The target was a TOBE domain-containing protein from Actinomycetota.

Target sequence: MSVEHLGIGEVAQALGVSIDTLRRWERNGRLTFERQGNRRVLRVDELRRLLDDGRPRHVSSAPNHWAGTVVAVHVDGLMAQVELACGDVRVTALMTRDSAEELHLRPGRSATAVVSAAHVTVEVDAPAVAP

Starting antibody Fv, with VH and VL each numbered sequentially: VH: DVQLQESGPSLVKPSQTLSLTCSVTGDSDDEDVWSWIRKFPGNRLEYMGYVYDGDYTSYNPSLKSRISITRDTSKNQYYLDLNSVTTEDTATYYCANLFKDYWGQGTLVTVSA VL: DIVLTQSPATLSVTPGNSVSLSCRASQSVFNELHWYQQKSHESPRLLIKAASELMSGIPSRFSGSGSGTDFTLSINSVETEDFGMYFCQQDFGPHYTFGGGTKLEIK

All the structures and binding effects described here came from computation, and none was measured.

The first design carried VH D30P/VL D91S. VH Asp30 had only grazed target Asn38. VL Asp91 had formed a salt bridge with target Arg24 and hydrogen-bonded through its backbone to target Ser18 and Thr21, though it also lay near the like-charged target Asp20. The pair was predicted to be harmful. No reliable binding pose emerged, so the loss of the acid and the stiffening by proline could not be told apart.

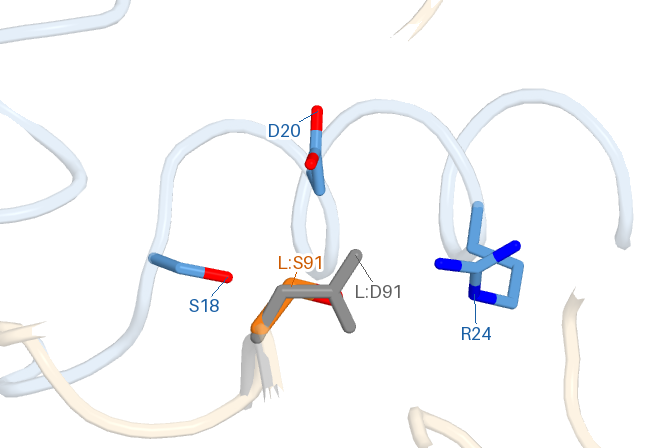
VL D91S near target Ser18, Asp20 and Arg24, with the old side chain in gray, the new one in orange and target residues in blue. Throughout, dashed lines are the polar contacts of just the one model drawn; a bond that most other predictions lack is treated as absent in the text.

VH D30S/VL D91E altered the same two aspartates, the one beside target Asn38 and the one paired with target Arg24. This design underperformed the start in silico and could not be placed with confidence. Glutamate kept the charge but added a carbon, so reach may have mattered at VL 91, although the VH swap could also have been responsible.

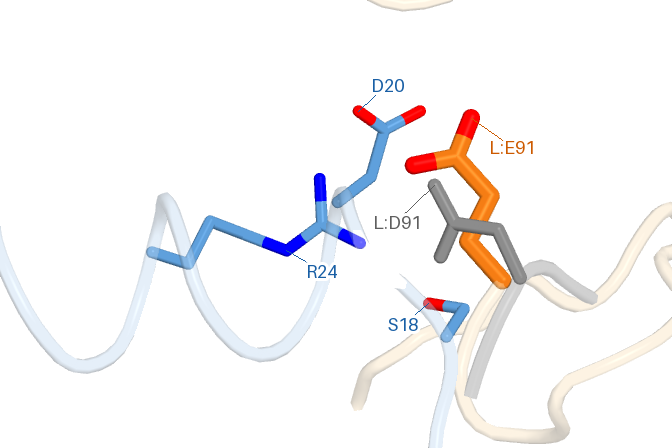
VL D91E, laid onto the earlier design's pose, near target Ser18, Asp20 and Arg24.

Next came VH Y52F/Y56L in CDR-H2. Tyr52 had packed against target Ile8 and Ile19 and hydrogen-bonded to target Arg40. Tyr56 had rested on target Gly9 and Ile19, with a hydrogen bond to the Gly9 backbone. The pair was computed to be favorable and became the best design so far. Phe52 kept both isoleucine contacts and Leu56 stayed on Gly9, while VH Val33 gained packing on target Asp20 and VL Glu32 on target Thr21. Both tyrosine hydrogen bonds were gone, which suggested that this greasy patch was well served by nonpolar side chains.

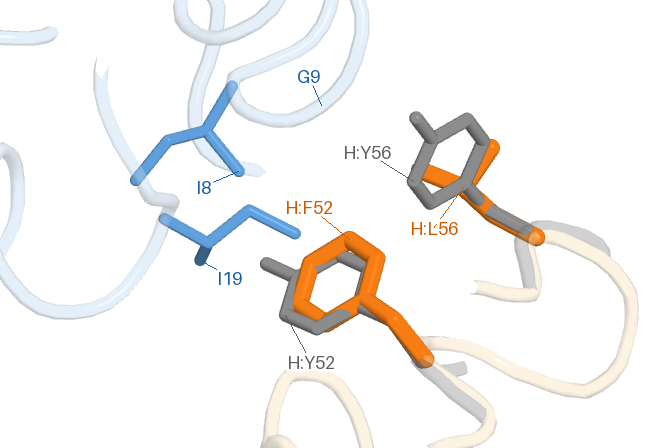
VH Y52F/Y56L by target Ile8, Gly9 and Ile19, with the old binder laid onto the new pose.

On that background, VL D91S was tried alone, replacing the aspartate that bridged to target Arg24. It was predicted to be very harmful. Ser91 kept the backbone hydrogen bonds but offered Arg24 only a neutral hydrogen bond, and new salt bridges from VH Asp29 and Asp53 did not compensate. The charge pairing with Arg24 was probably worth more than any relief from repulsion by target Asp20.

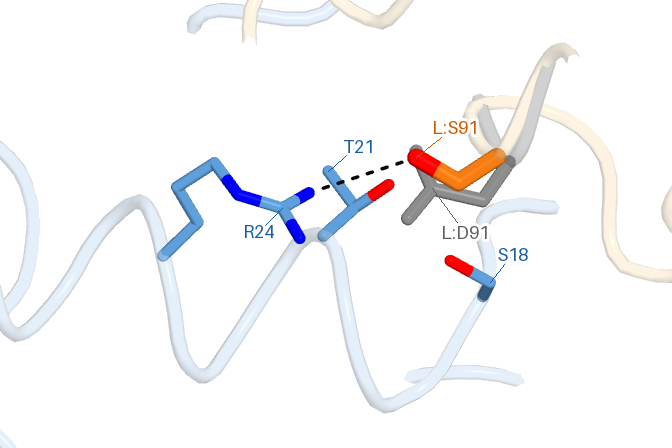
VL D91S by target Ser18, Thr21 and Arg24, with the old binder laid onto the new pose.

In VL E32L/P94R, the outgoing Glu32 had packed on target Thr21 and Arg24 and formed a second salt bridge to that arginine. Pro94 had merely brushed target Gly16 and Ser18. Against the best design so far, the result was computed to be unfavorable. Leu32 retained only Thr21, and Arg94 made little contact. Losing another acidic partner of Arg24 was a plausible cause, though the added positive charge may have contributed.

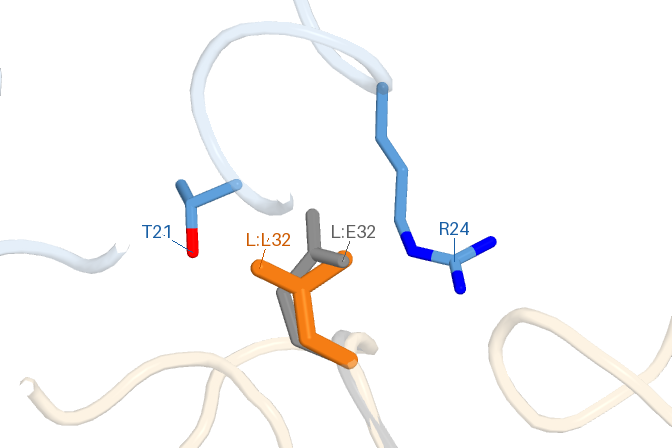
VL E32L by target Thr21 and Arg24, with the old binder laid onto the new pose.

VH V33Y/F52Y changed two neighbors of target Ile19: Val33, which also touched target Asp20, and Phe52, which also touched target Ile8. The design underperformed badly in silico and yielded no trustworthy pose. Since the starting antibody had accommodated Tyr52, the likelier problem was crowding from a large ring in place of the compact valine.

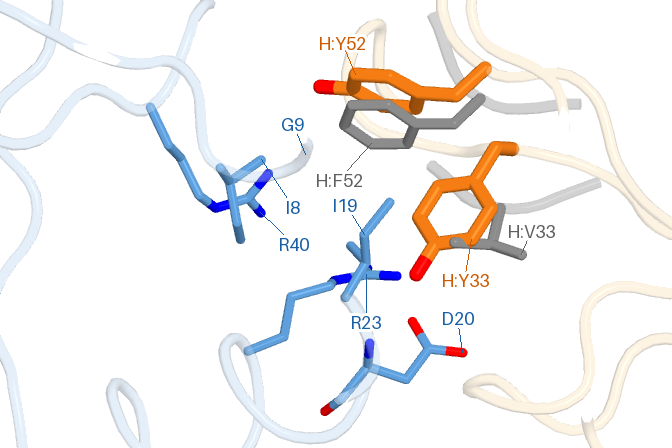
VH V33Y/F52Y, laid onto the earlier design's pose, near target Ile8, Gly9, Ile19, Asp20, Arg23 and Arg40.

The following design, VH D30S/E31R, targeted CDR-H1. Asp30 by then hydrogen-bonded to target Asn38. Glu31 packed on target Arg39 and held target Arg40 through a salt bridge and backbone hydrogen bonds. These swaps were predicted to be strongly harmful, and the complex could not be modelled with confidence. Removing two acids and placing an arginine beside two target arginines probably turned attraction into repulsion.

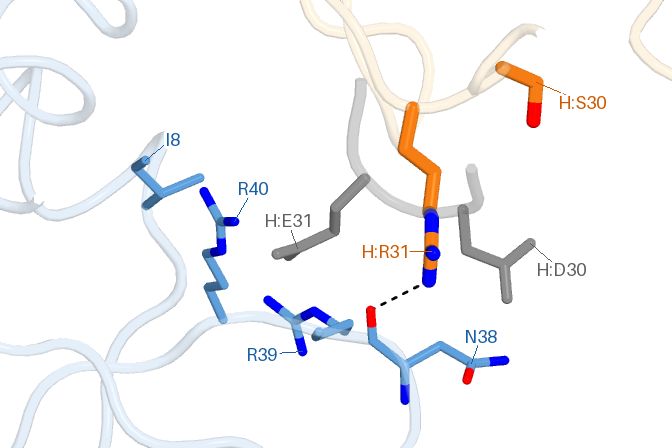
VH D30S/E31R near target Ile8, Asn38, Arg39 and Arg40.

VH F52V/VL F92G replaced two aromatic rings. VH Phe52 had covered target Ile8 and Ile19, while VL Phe92 had packed on target Val17 and shared a backbone hydrogen bond with target Ser18. In silico, the design underperformed the best so far. Val52 hardly reached Ile19, and Gly92 only skimmed the surface, although VL Asp91 picked up further bonds to Ser18. Lost nonpolar packing was the likely cost, but its division between the two sites was unclear.

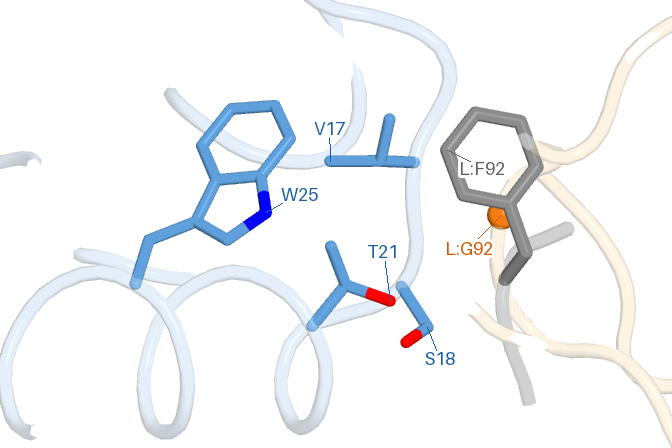
VL F92G near target Val17, Ser18, Thr21 and Trp25.

VH E31K then changed only the glutamate that lay against target Arg39 and paired with target Arg40. The swap was computed to be highly unfavorable, and no dependable pose was found. A positive charge at VH 31 thus appeared sufficient to disrupt the modelled complex, which also offered an explanation for the earlier arginine result without involving VH 30.

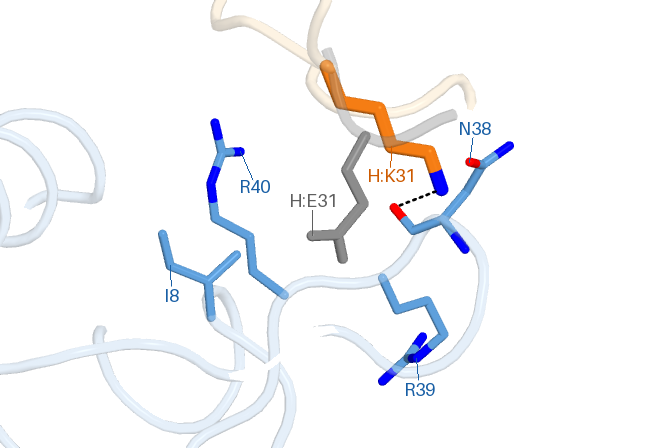
VH E31K near target Ile8, Asn38, Arg39 and Arg40.

VH L56F/VL Y96W enlarged two side chains. VH Leu56 had sat on target Gly9, and VL Tyr96 had packed on target Ser18 and Asp20 while hydrogen-bonding to the latter. The combination was predicted to be very harmful and left the binding pose uncertain. Tryptophan lacks tyrosine's hydroxyl and needs more room. Because VH 56 had held an aromatic ring at the start, Trp96 was the stronger suspect, though it was not tested alone.

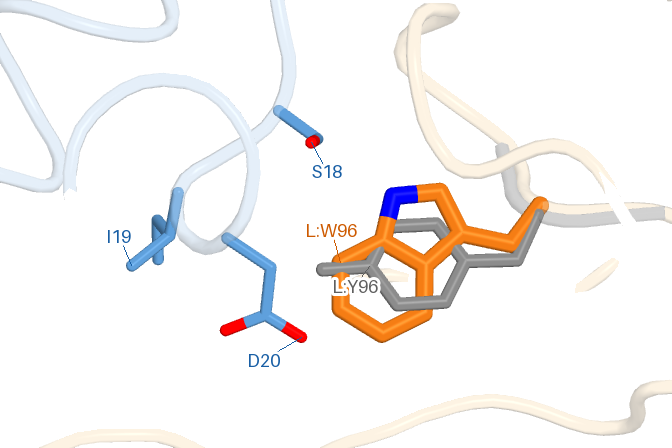
VL Y96W, laid onto the earlier design's pose, near target Ser18, Ile19 and Asp20.

Next was VL K49T/P94Q. Lys49, a framework residue, had lain close to the like-charged target Arg27, and Pro94 had made only glancing contact with target Gly16 and Ser18. This design outperformed the best so far in silico and took its place. Thr49 lightly touched target Arg24, and Gln94 hydrogen-bonded to the backbone of target Ala12. Relief of repulsion, the new hydrogen bond or both could have accounted for the gain.

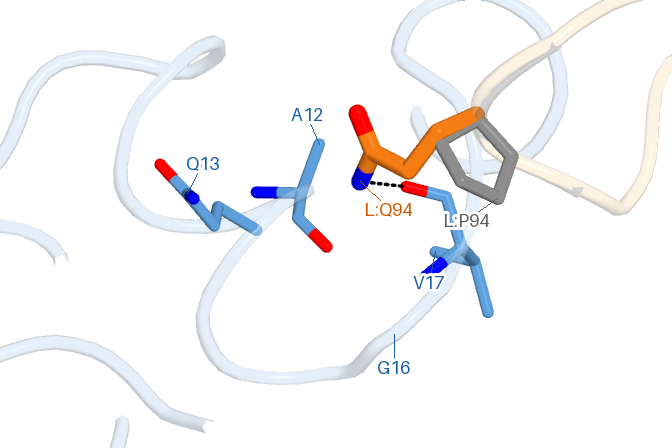
VL P94Q by target Ala12, Gln13, Gly16 and Val17, with the old binder laid onto the new pose.

VH D32G removed an aspartate that had formed a salt bridge with target Arg23. The swap was predicted to be helpful and was carried forward. Gly32 scarcely touched Arg23, and a backbone hydrogen bond to target Arg40 passed from VH Glu31 to VH Asp30. The contacts did not readily explain the gain. Glycine may have let the loop settle more comfortably, with VH Asp29 available to pair with Arg23.

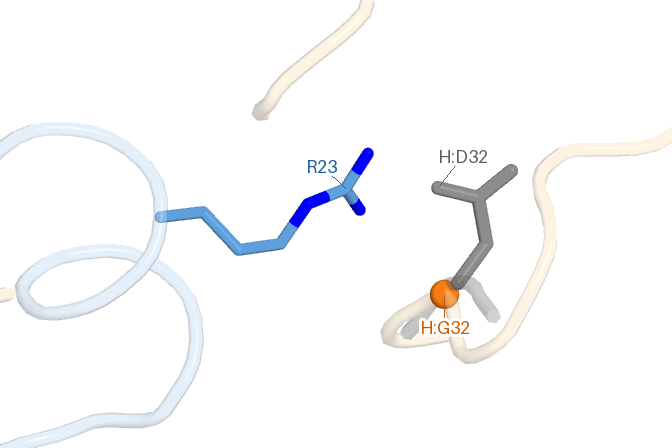
VH D32G beside target Arg23.

VH D30P/VL D91S was then revisited on this background. VH Asp30 now packed on target Asn38 and bonded through its backbone to target Arg40, while VL Asp91 still paired with target Arg24. The two swaps were computed to be strongly unfavorable. Pro30 stayed against Asn38 but lost the backbone bond, and Ser91 again reduced the salt bridge to a hydrogen bond. VL His34 also lost its packing on Arg24. Given its earlier effect alone, the serine probably explained much of the drop.

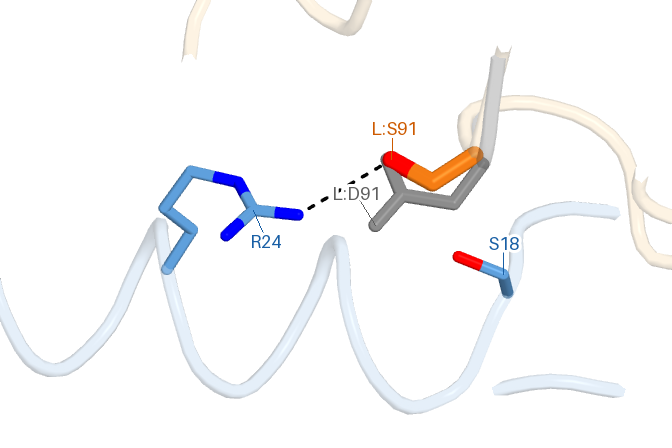
VL D91S by target Ser18 and Arg24, with the old binder laid onto the new pose.

In VH D55G/F99R, the departing Asp55 had no steady contact, whereas Phe99 in CDR-H3 had packed against target Asp20, Arg23, Arg24 and Arg27. The design underperformed by a wide margin in silico. Arg99 formed a salt bridge with Asp20 but sat near the like-charged Arg23, the pose shifted, and VH Asp29 and Asp30 lost contacts. Gly55 remained away from the target. A neutral ring, which can lie against arginine side chains, seemed better suited to this mostly positive site than another cation.

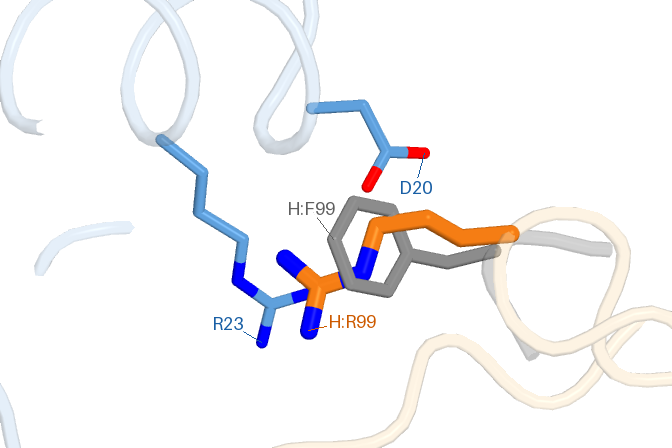
VH F99R by target Asp20 and Arg23, with the old binder laid onto the new pose.

VH D30Y/VL H34Q replaced the aspartate that contacted target Asn38 and Arg40, along with a histidine that packed on and hydrogen-bonded to target Arg24. The pair was predicted to be harmless but no improvement, and was not kept. Tyr30 still packed on Asn38, and Gln34 preserved the hydrogen bond. New contacts, including a salt bridge from VH Asp53 to target Arg39, may have offset the lost ones.

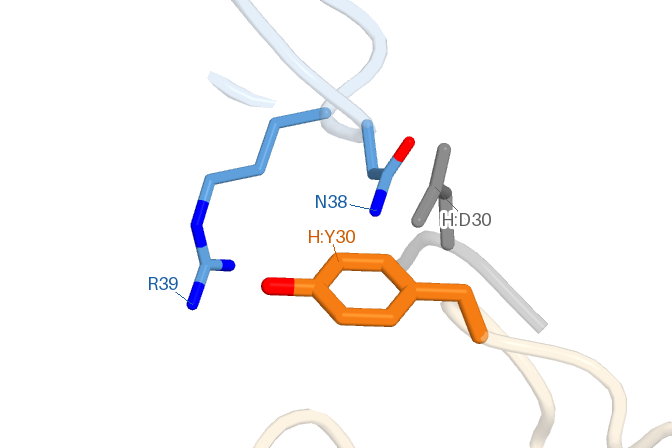
VH D30Y near target Asn38 and Arg39.

VL F92L exchanged the ring that lay on target Val17, at a position whose backbone bonded to target Ser18. Its effect was computed to be about neutral, so the best design so far stayed unchanged. Leu92 lost the Val17 packing but kept the backbone bond, and a few hydrogen bonds rearranged elsewhere. The main chain here apparently mattered more than the ring.

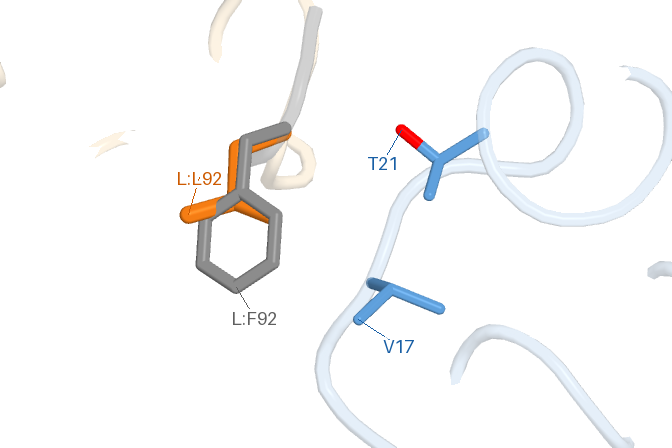
VL F92L by target Val17 and Thr21, with the old binder laid onto the new pose.

VH F52A/VL T49R replaced the phenylalanine on target Ile8 and Ile19 and the threonine that brushed target Arg24 and Arg27. The prediction was that this pair would be very harmful. Ala52 barely reached Ile19, and Arg49 restored a positive charge beside Arg27. Either could have hurt, as both echoed earlier observations with valine at VH 52 and lysine at VL 49.

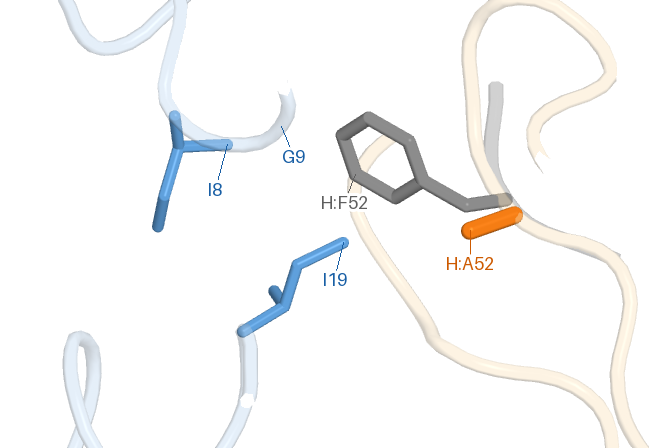
VH F52A near target Ile8, Gly9 and Ile19.

The best design overall combined VH D32G/Y52F/Y56L with VL K49T/P94Q. It far outperformed the start in silico, although its predicted interface was only moderately confident.

Its sequence was: VH: DVQLQESGPSLVKPSQTLSLTCSVTGDSDDEGVWSWIRKFPGNRLEYMGYVFDGDLTSYNPSLKSRISITRDTSKNQYYLDLNSVTTEDTATYYCANLFKDYWGQGTLVTVSA VL: DIVLTQSPATLSVTPGNSVSLSCRASQSVFNELHWYQQKSHESPRLLITAASELMSGIPSRFSGSGSGTDFTLSINSVETEDFGMYFCQQDFGQHYTFGGGTKLEIK

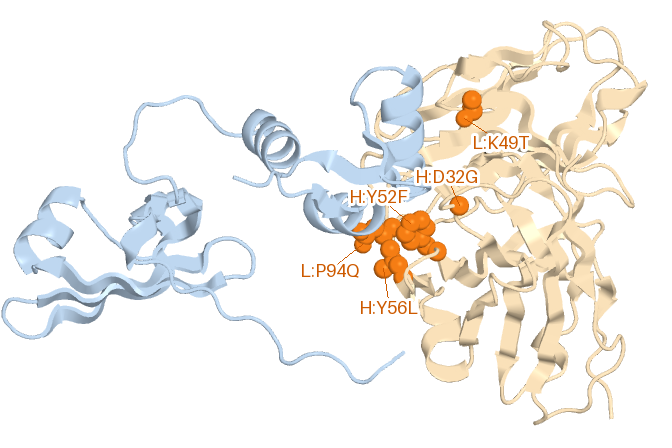
The whole final complex, with the target in pale blue, the binder in pale orange and the side chains that differ from the start as orange spheres.

Overall, the predictions favored acids facing the target's arginines and nonpolar packing over its isoleucines. The clearest evidence was for VH Glu31 at target Arg40 and VL Asp91 at target Arg24, with VL Glu32 probably supporting the latter. Paired swaps pointed to a neutral aromatic at VH 99 among target Arg23, Arg24 and Arg27, a large nonpolar ring at VH 52 over target Ile8 and Ile19, a compact residue at VH 33, and tyrosine at VL 96 to bond with target Asp20.

Around that core, the predictions favored glycine over aspartate at VH 32, so not every salt bridge was worth keeping. Leucine at VH 56, threonine at VL 49 and glutamine at VL 94 each belonged to a favorable pair, while VH 30, VL 34 and VL 92 tolerated some change. The things to avoid were positive charge near the target's arginines, loss of the acids around Arg24, a small side chain at VH 52, and probably extra bulk at VH 33 or VL 96.